A binder for this site on the ADP-ribosylation factor of Polysphondylium violaceum has to recognize a surface with few polar handles. The target's N-terminal helix presents a long stripe of leucine, isoleucine and phenylalanine side chains, beside a patch of mixed polar and nonpolar character. Such groups are readily buried, but fitting them closely is a problem of shape.

Target sequence: MSLQYIFNLVGDFINKIYSLFEGTKDAKIAMIGLDNAGKTTLLYKLKLGEVVTTIPTIGFNVETVEYKNLNFTVFDVGGQERLRVLWRHYFEGVKAIIYLIDSSDLERVNETKEELMKVLENDTLRDATLLIYANKQDNPHALTVSQLADRLDLHSIKNRKWFIQPAIATQGIGMYEGLEWLSKSLKESK

Starting sequence of the 64-residue minibinder: ESPMIRKIKNAIRQFVREHRGTPAVQELKTRLEQLADAYEQAGKGLIADPVRQFAQVVEEAQNQ

The two are predicted to dock like this:
Amino acid sequence: MSLQYIFNLVGDFINKIYSLFEGTKDAKIAMIGLDNAGKTTLLYKLKLGEVVTTIPTIGFNVETVEYKNLNFTVFDVGGQERLRVLWRHYFEGVKAIIYLIDSSDLERVNETKEELMKVLENDTLRDATLLIYANKQDNPHALTVSQLADRLDLHSIKNRKWFIQPAIATQGIGMYEGLEWLSKSLKESK
Amino acid sequence: ESPMIRKIKNAIRQFVREHRGTPAVQELKTRLEQLADAYEQAGKGLIADPVRQFAQVVEEAQNQ
């Protein structure tokens, strides 16, 4: 086993990251979750150069970040029932949902389940692929992905691709694996 | 864990077993850390974080 062999593997991995989402048609991605779930940290880790299109706040925070041929639109959800009529406007053309969960926030598990189900019931998002990040897995109180799948009733989802990825966004753990799944899922969609 | 990440980590563990106690193990760790630092300074956290984890695997394997 040589140093050259190891660095060839590392180089292949780096090239795989650079080619992530290549060949995917221009796709809009909604990044959604309760406040404090880790959305800002995930955006920071993606770290493209700045083409930041700021969408004016209309009773909730909306930010747009571009990564290659993808457009990420970031939403906080919860407590904004009167603004749900505007969701069609922001969700138009969305091909994928990244839903972030604080796995250690046991008091809000039912709240995040309710908000996730409202997102999935939205007709505009009917065909969108779902990636869930079970974030903050470094906390000893964090629910496992199996426990979250049960608590959120994820196995009842029948008409869309979905995946739940354990993550520690602040350490970059699980980030590549979730995005790799998402990239593959978007390429397989018709 | 990605199969590609797992393959790299296993290759690192094998390299450390084969070269334990030689300068080559420290050279591997140092080069991985330098690569992670360069990508982190360039703002490429999606690359830098896994590469830094590869350097951590070198250290872990030395302690086994």

All structures and binding outcomes here are predicted; none has been measured.

In the starting complex, Ile8 and Phe15 of binder helix 1, with Leu28 and Leu32 of helix 2, cover the target's stripe from Leu3 to Phe13. On helix 3, binder Ile47 continues along the stripe, while Asp49 forms a salt bridge with target Lys45. Each variant is compared with the parent sequence, meaning the best design up to that point.

Q14S+F15I changes two helix 1 residues: Gln14 lies against target Met1, and Phe15 against target Met1, Ser2, Leu3 and Ile6. The variant ranks about level with the parent sequence, which is retained. Both smaller side chains keep these partners, although binder Ala11 and Glu18 lose hold of target Met1. An aromatic ring seems dispensable at position 15.

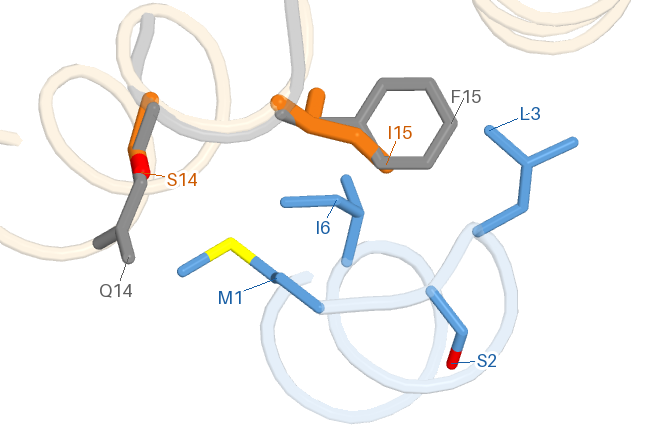
Q14S+F15I beside target Met1, Ser2, Leu3 and Ile6, with old side chains in gray, new ones in orange and target residues in blue. Here and below, any dashes link polar atoms that lie close in one sampled model; the text counts only contacts that most of the models share.

G45L adds a side chain at the start of helix 3, where glycine only grazes target Lys45. Predicted affinity rises, and the mutation is carried forward. Leu45 rests on target Tyr44 and Lys45, while the backbone hydrogen bond between binder Leu46 and target Lys45 disappears. Nonpolar contact with the tyrosine and the lysine's methylene groups probably more than repays that loss.

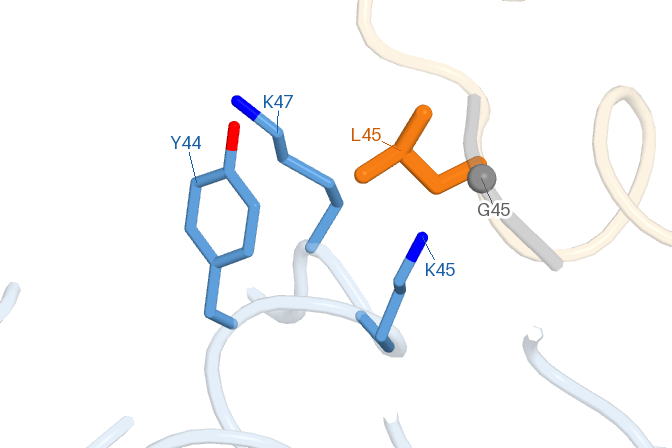
G45L with target Tyr44, Lys45 and Lys47.

In L32R+K44I, the mutations replace a leucine seated on target Phe7 and a loop lysine at the fringe of target Tyr18. This variant underperforms in silico. Arg32 scarcely reaches Phe7, Ile44 only brushes target Tyr18 and Leu48, and binder Phe54 parts from target Val10 and Phe13. A charge facing the nonpolar stripe is a plausible cause, though the two mutations are not separated.

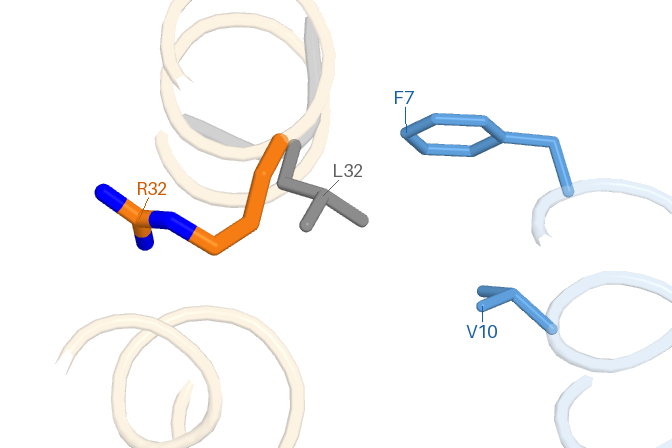
L32R with target Phe7 and Val10.

R31I+G43W alters an arginine lying on target Phe7 and a loop glycine in marginal contact with target Lys47. The calculation strongly disfavors the pair. No reliable bound arrangement emerges, so there are no new contacts to interpret. Either a shortened side chain over Phe7 or added bulk in the loop could be responsible.

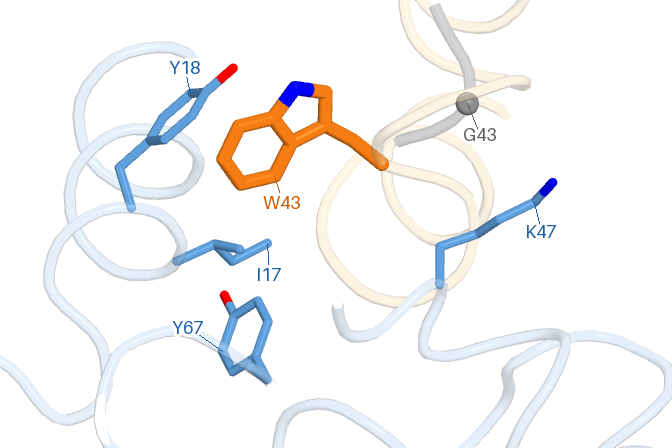
G43W, superimposed on the parent's pose, with target Ile17, Tyr18, Lys47 and Tyr67.

I8W enlarges a helix 1 residue nestled among target Leu9, Val10 and Phe13. The variant is predicted to bind more weakly. Tryptophan keeps those partners and adds a hydrogen bond to the Leu9 backbone, but nearby contacts shift: binder Lys7 leaves target Leu9, and binder Met4 leaves target Asp12. The indole may be too large to fit without disturbing its neighbors.

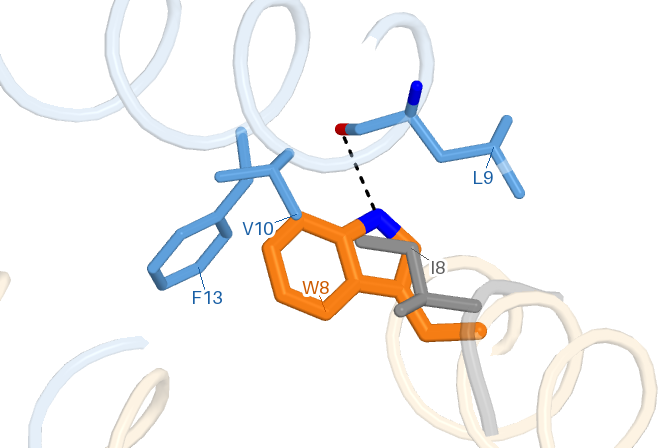
I8W with target Leu9, Val10 and Phe13.

E1Q+L46Q changes the binder's first residue, which skims target Glu177, and its Leu46, which sits against the target's own Leu46 and Leu179. The result ranks lower than the parent sequence. Gln1 remains peripheral, and Gln46 makes only glancing contacts, including with target Ile17 and Tyr67. Packing lost without a firm replacement may explain the decline, but a contribution from E1Q cannot be excluded.

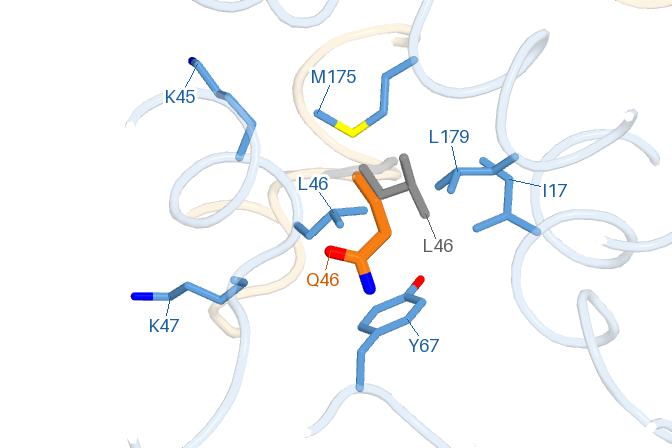
L46Q with target Ile17, Leu46, Tyr67, Leu179 and their neighbors.

L28Y+L45D replaces two leucines, one on target Leu3, Ile6 and Phe7, the other on target Tyr44 and Lys45. Predicted affinity falls sharply. Tyr28 retains its partners and hydrogen-bonds to the Ile6 backbone, while Asp45 gives up Tyr44 and forms a salt bridge with Lys45. Binder Leu32 also slips from target Phe7 to Val10. The new polar bonds may not cover the cost of desolvation and repacking, although each mutation's share is unknown.

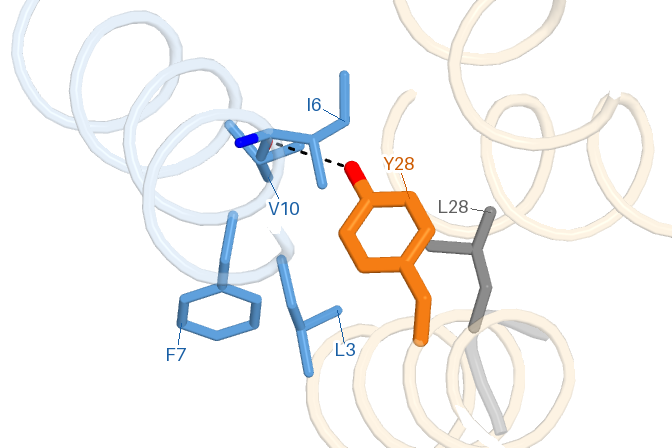
L28Y with target Leu3, Ile6, Phe7 and Val10.

R31E+Y39L acts on helix 2, where Arg31 meets target Phe7 and Tyr39 meets target Ile14. The variant ranks far lower. Glu31 still lies on Phe7, but Leu39 hardly reaches Ile14. Weaker coverage of Ile14 could matter, as could the charge reversal, since a carboxylate generally suits an aromatic face less well than a guanidinium does.

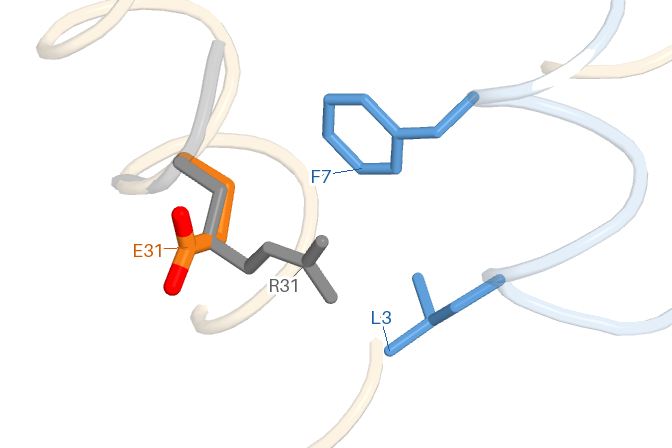
R31E with target Leu3 and Phe7.

L45F+F54Y varies the helix 3 residues that cover target Tyr44 and Lys45, and target Val10 and Phe13, respectively. Predicted affinity is essentially unchanged, and the parent sequence stays. Both new side chains keep the same partners. Leucine apparently already supplies the useful nonpolar surface at position 45, and position 54 seems to have room for a hydroxyl.

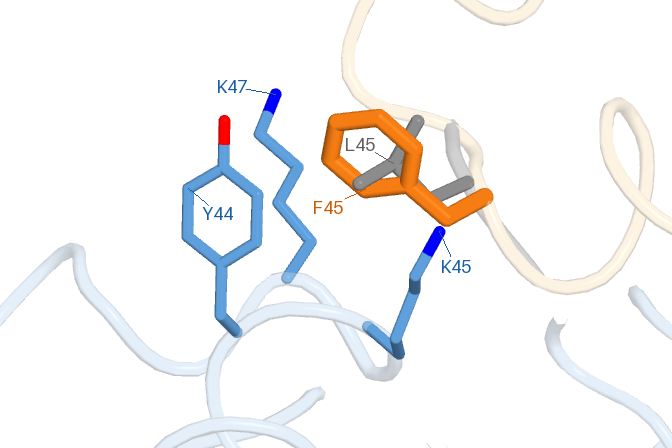
L45F with target Tyr44, Lys45 and Lys47.

G43W now appears alone, replacing the loop glycine at the edge of target Lys47. It underperforms in silico by a wide margin. Trp43 spreads over target Ile17, Tyr18, Phe21, Tyr67 and Lys68, but binder Leu45 and Ile47 lose target Tyr44 and Tyr18, respectively, and binder Lys44 approaches the like charge of target Lys45. The ring probably displaces established packing, or the turn may need glycine's conformational freedom. This mutation could suffice to explain the R31I+G43W result.

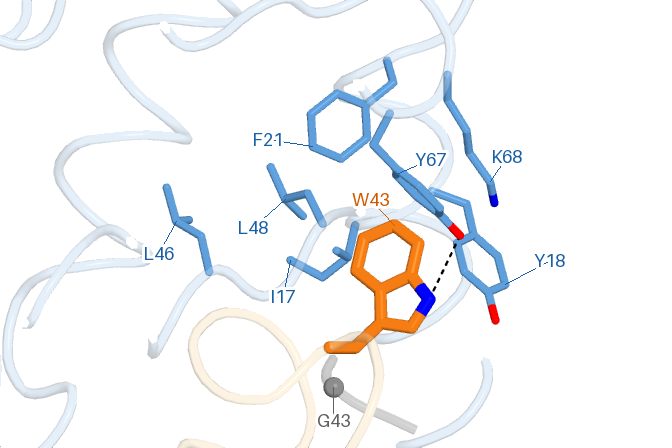
G43W, with the parent binder superimposed on the variant's pose, among target Ile17, Tyr18, Phe21, Tyr67 and Lys68.

M4A+Q53N shortens two side chains. Met4 touches target Asp12, Phe13 and Lys16, while Gln53 leans on target Ile173 and hydrogen-bonds to the backbone of target Gln171. The calculation favors this variant, which becomes the parent sequence. Ala4 keeps only Lys16, Asn53 keeps only the hydrogen bond, and binder Leu35 gains contact with target Phe7. Shorter side chains may let the helices settle at less entropic cost, but neither mutation can be credited alone.

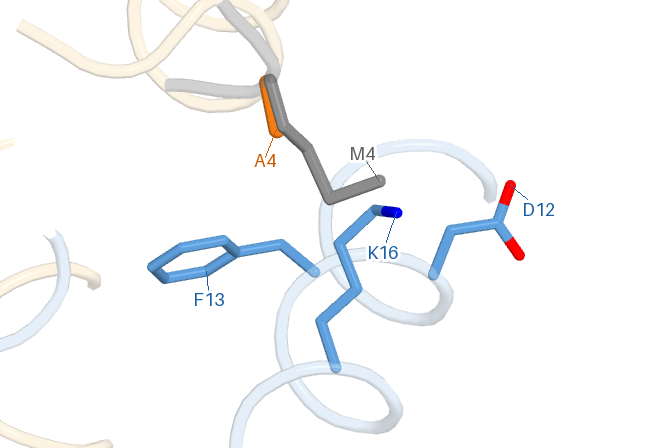
M4A with target Asp12, Phe13 and Lys16.

F15H+N53H substitutes histidine for both the phenylalanine over the target's N-terminus and the asparagine bonded to target Gln171. The ranking hardly moves, and neither mutation is kept. His15 holds target Leu3 and Ile6 and hydrogen-bonds to the backbone of target Met1, whereas His53 loses the Gln171 bond and merely skirts target Ile173. The effects may cancel, or both may be small.

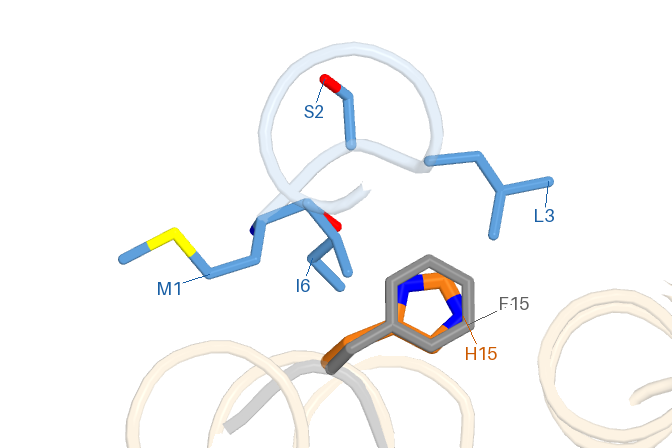
F15H with target Met1, Ser2, Leu3 and Ile6.

K7R exchanges one cation for another where helix 1 flanks target Leu9. The calculation shows no clear preference, so lysine remains. Arginine makes the same contact, presumably through the aliphatic stem that both residues possess.

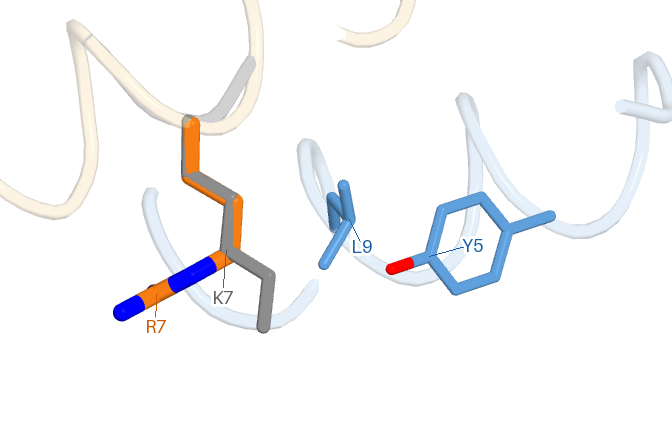
K7R with target Tyr5 and Leu9.

L46E puts an acid in place of the binder leucine that contacts target Ile17, Leu46 and Leu179 and, in this parent, shares a backbone hydrogen bond with target Lys45. The variant is predicted to bind about as tightly and is not adopted. Glu46 preserves the backbone bond and turns to target Tyr67, lying against it and forming a hydrogen bond. This defined polar partnership, which Gln46 lacks, may compensate for the lost nonpolar contacts.

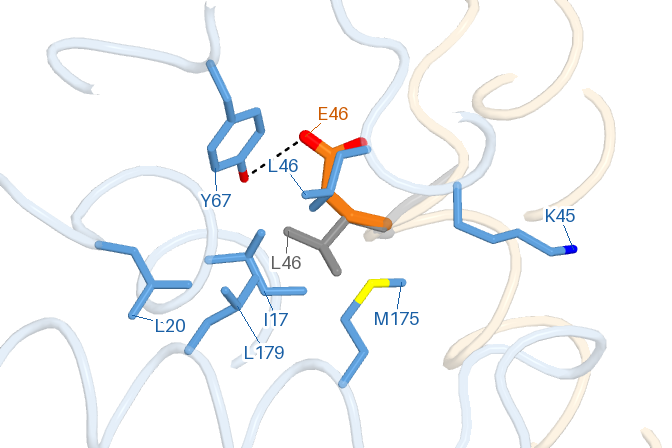
L46E with target Ile17, Lys45, Leu46, Tyr67, Leu179 and their neighbors.

G43Y+I47V changes the loop glycine near target Lys47 and the isoleucine set among target Ile14, Ile17 and Tyr18. Predicted affinity drops steeply, and the binder cannot be placed on the target with confidence. The parallel with G43W points to aromatic bulk at position 43, although trimming Ile47 may also contribute.

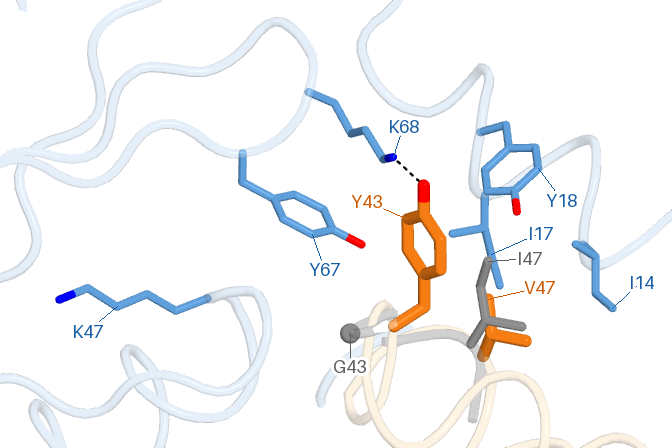
G43Y+I47V with target Ile14, Ile17, Tyr18, Lys47, Tyr67 and Lys68.

L35E+V57Y replaces a helix 2 leucine touching target Phe7 and a helix 3 valine with no persistent target contact. The variant outperforms the parent sequence in silico, and both mutations are carried forward. Glu35 is only loosely associated with target Phe7, Val10 and Ile14, Tyr57 has no stable target partner, and binder Phe54 loses target Val10. These contacts do not explain the gain.

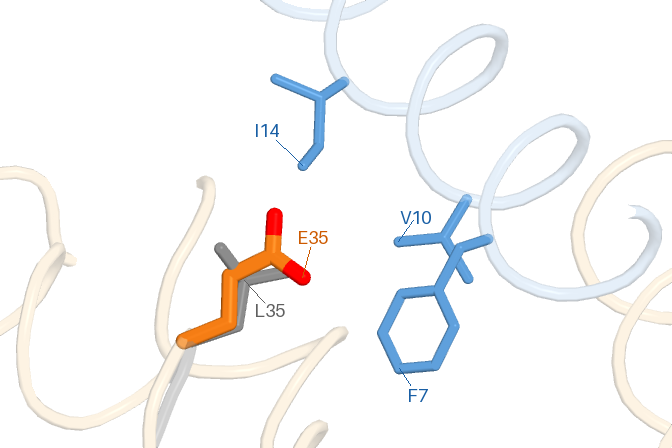
L35E with target Phe7, Val10 and Ile14.

K7I swaps the lysine alongside target Leu9 for a branched hydrocarbon. Predicted affinity holds roughly steady, leaving the parent sequence in place. Ile7 also rests on Leu9, which suggests, together with K7R, that this contact depends little on charge.

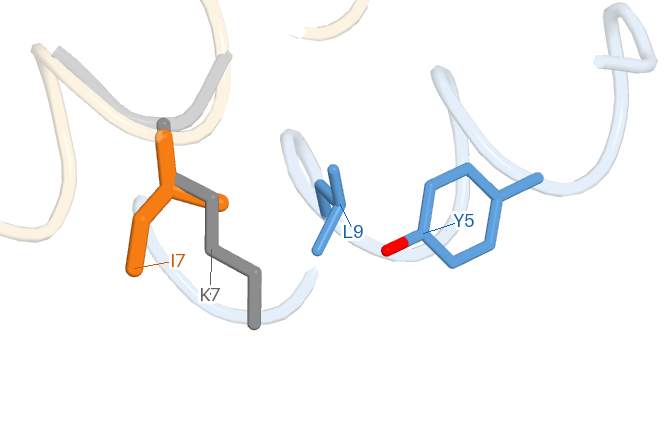
K7I with target Tyr5 and Leu9.

The best design overall carries M4A+L35E+G45L+Q53N+V57Y. It ranks far higher than the starting sequence, and its interface is predicted with confidence.

Final sequence: ESPAIRKIKNAIRQFVREHRGTPAVQELKTRLEQEADAYEQAGKLLIADPVRNFAQYVEEAQNQ

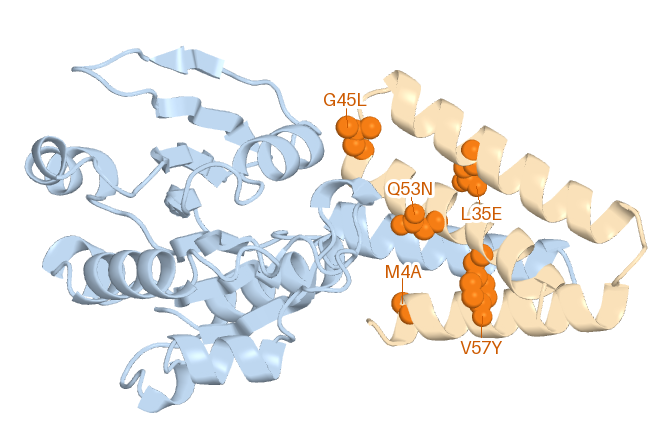
The final complex, with the target in pale blue, the binder in pale orange and the side chains that differ from the start as orange spheres.

The predictions favor a binder that covers the target's N-terminal helix with closely fitting, largely nonpolar side chains. Binder Ile8, Phe15, Leu28, Leu32, Tyr39, Ile47 and Phe54 carry much of this contact, with Arg31 lying on target Phe7. Position 8 prefers isoleucine to tryptophan, whereas positions 7 and 15 accept varied side chains that preserve their main contacts. On the adjoining patch, the clearest gain comes from a hydrophobic residue at binder position 45, over target Tyr44 and Lys45, near the salt bridge made by binder Asp49. Position 46 accepts leucine or a glutamate that engages target Tyr67. Binder Ala4 with Asn53, and Glu35 with Tyr57, are supported only as pairs.

Above all, the calculation disfavors a large aromatic residue in place of binder Gly43. Paired mutations also counsel against arginine at 32, tyrosine at 28 with aspartate at 45, and glutamate at 31 with leucine at 39. On this surface, an added hydrogen bond or salt bridge is not expected to tighten binding if it disturbs the packing already in place.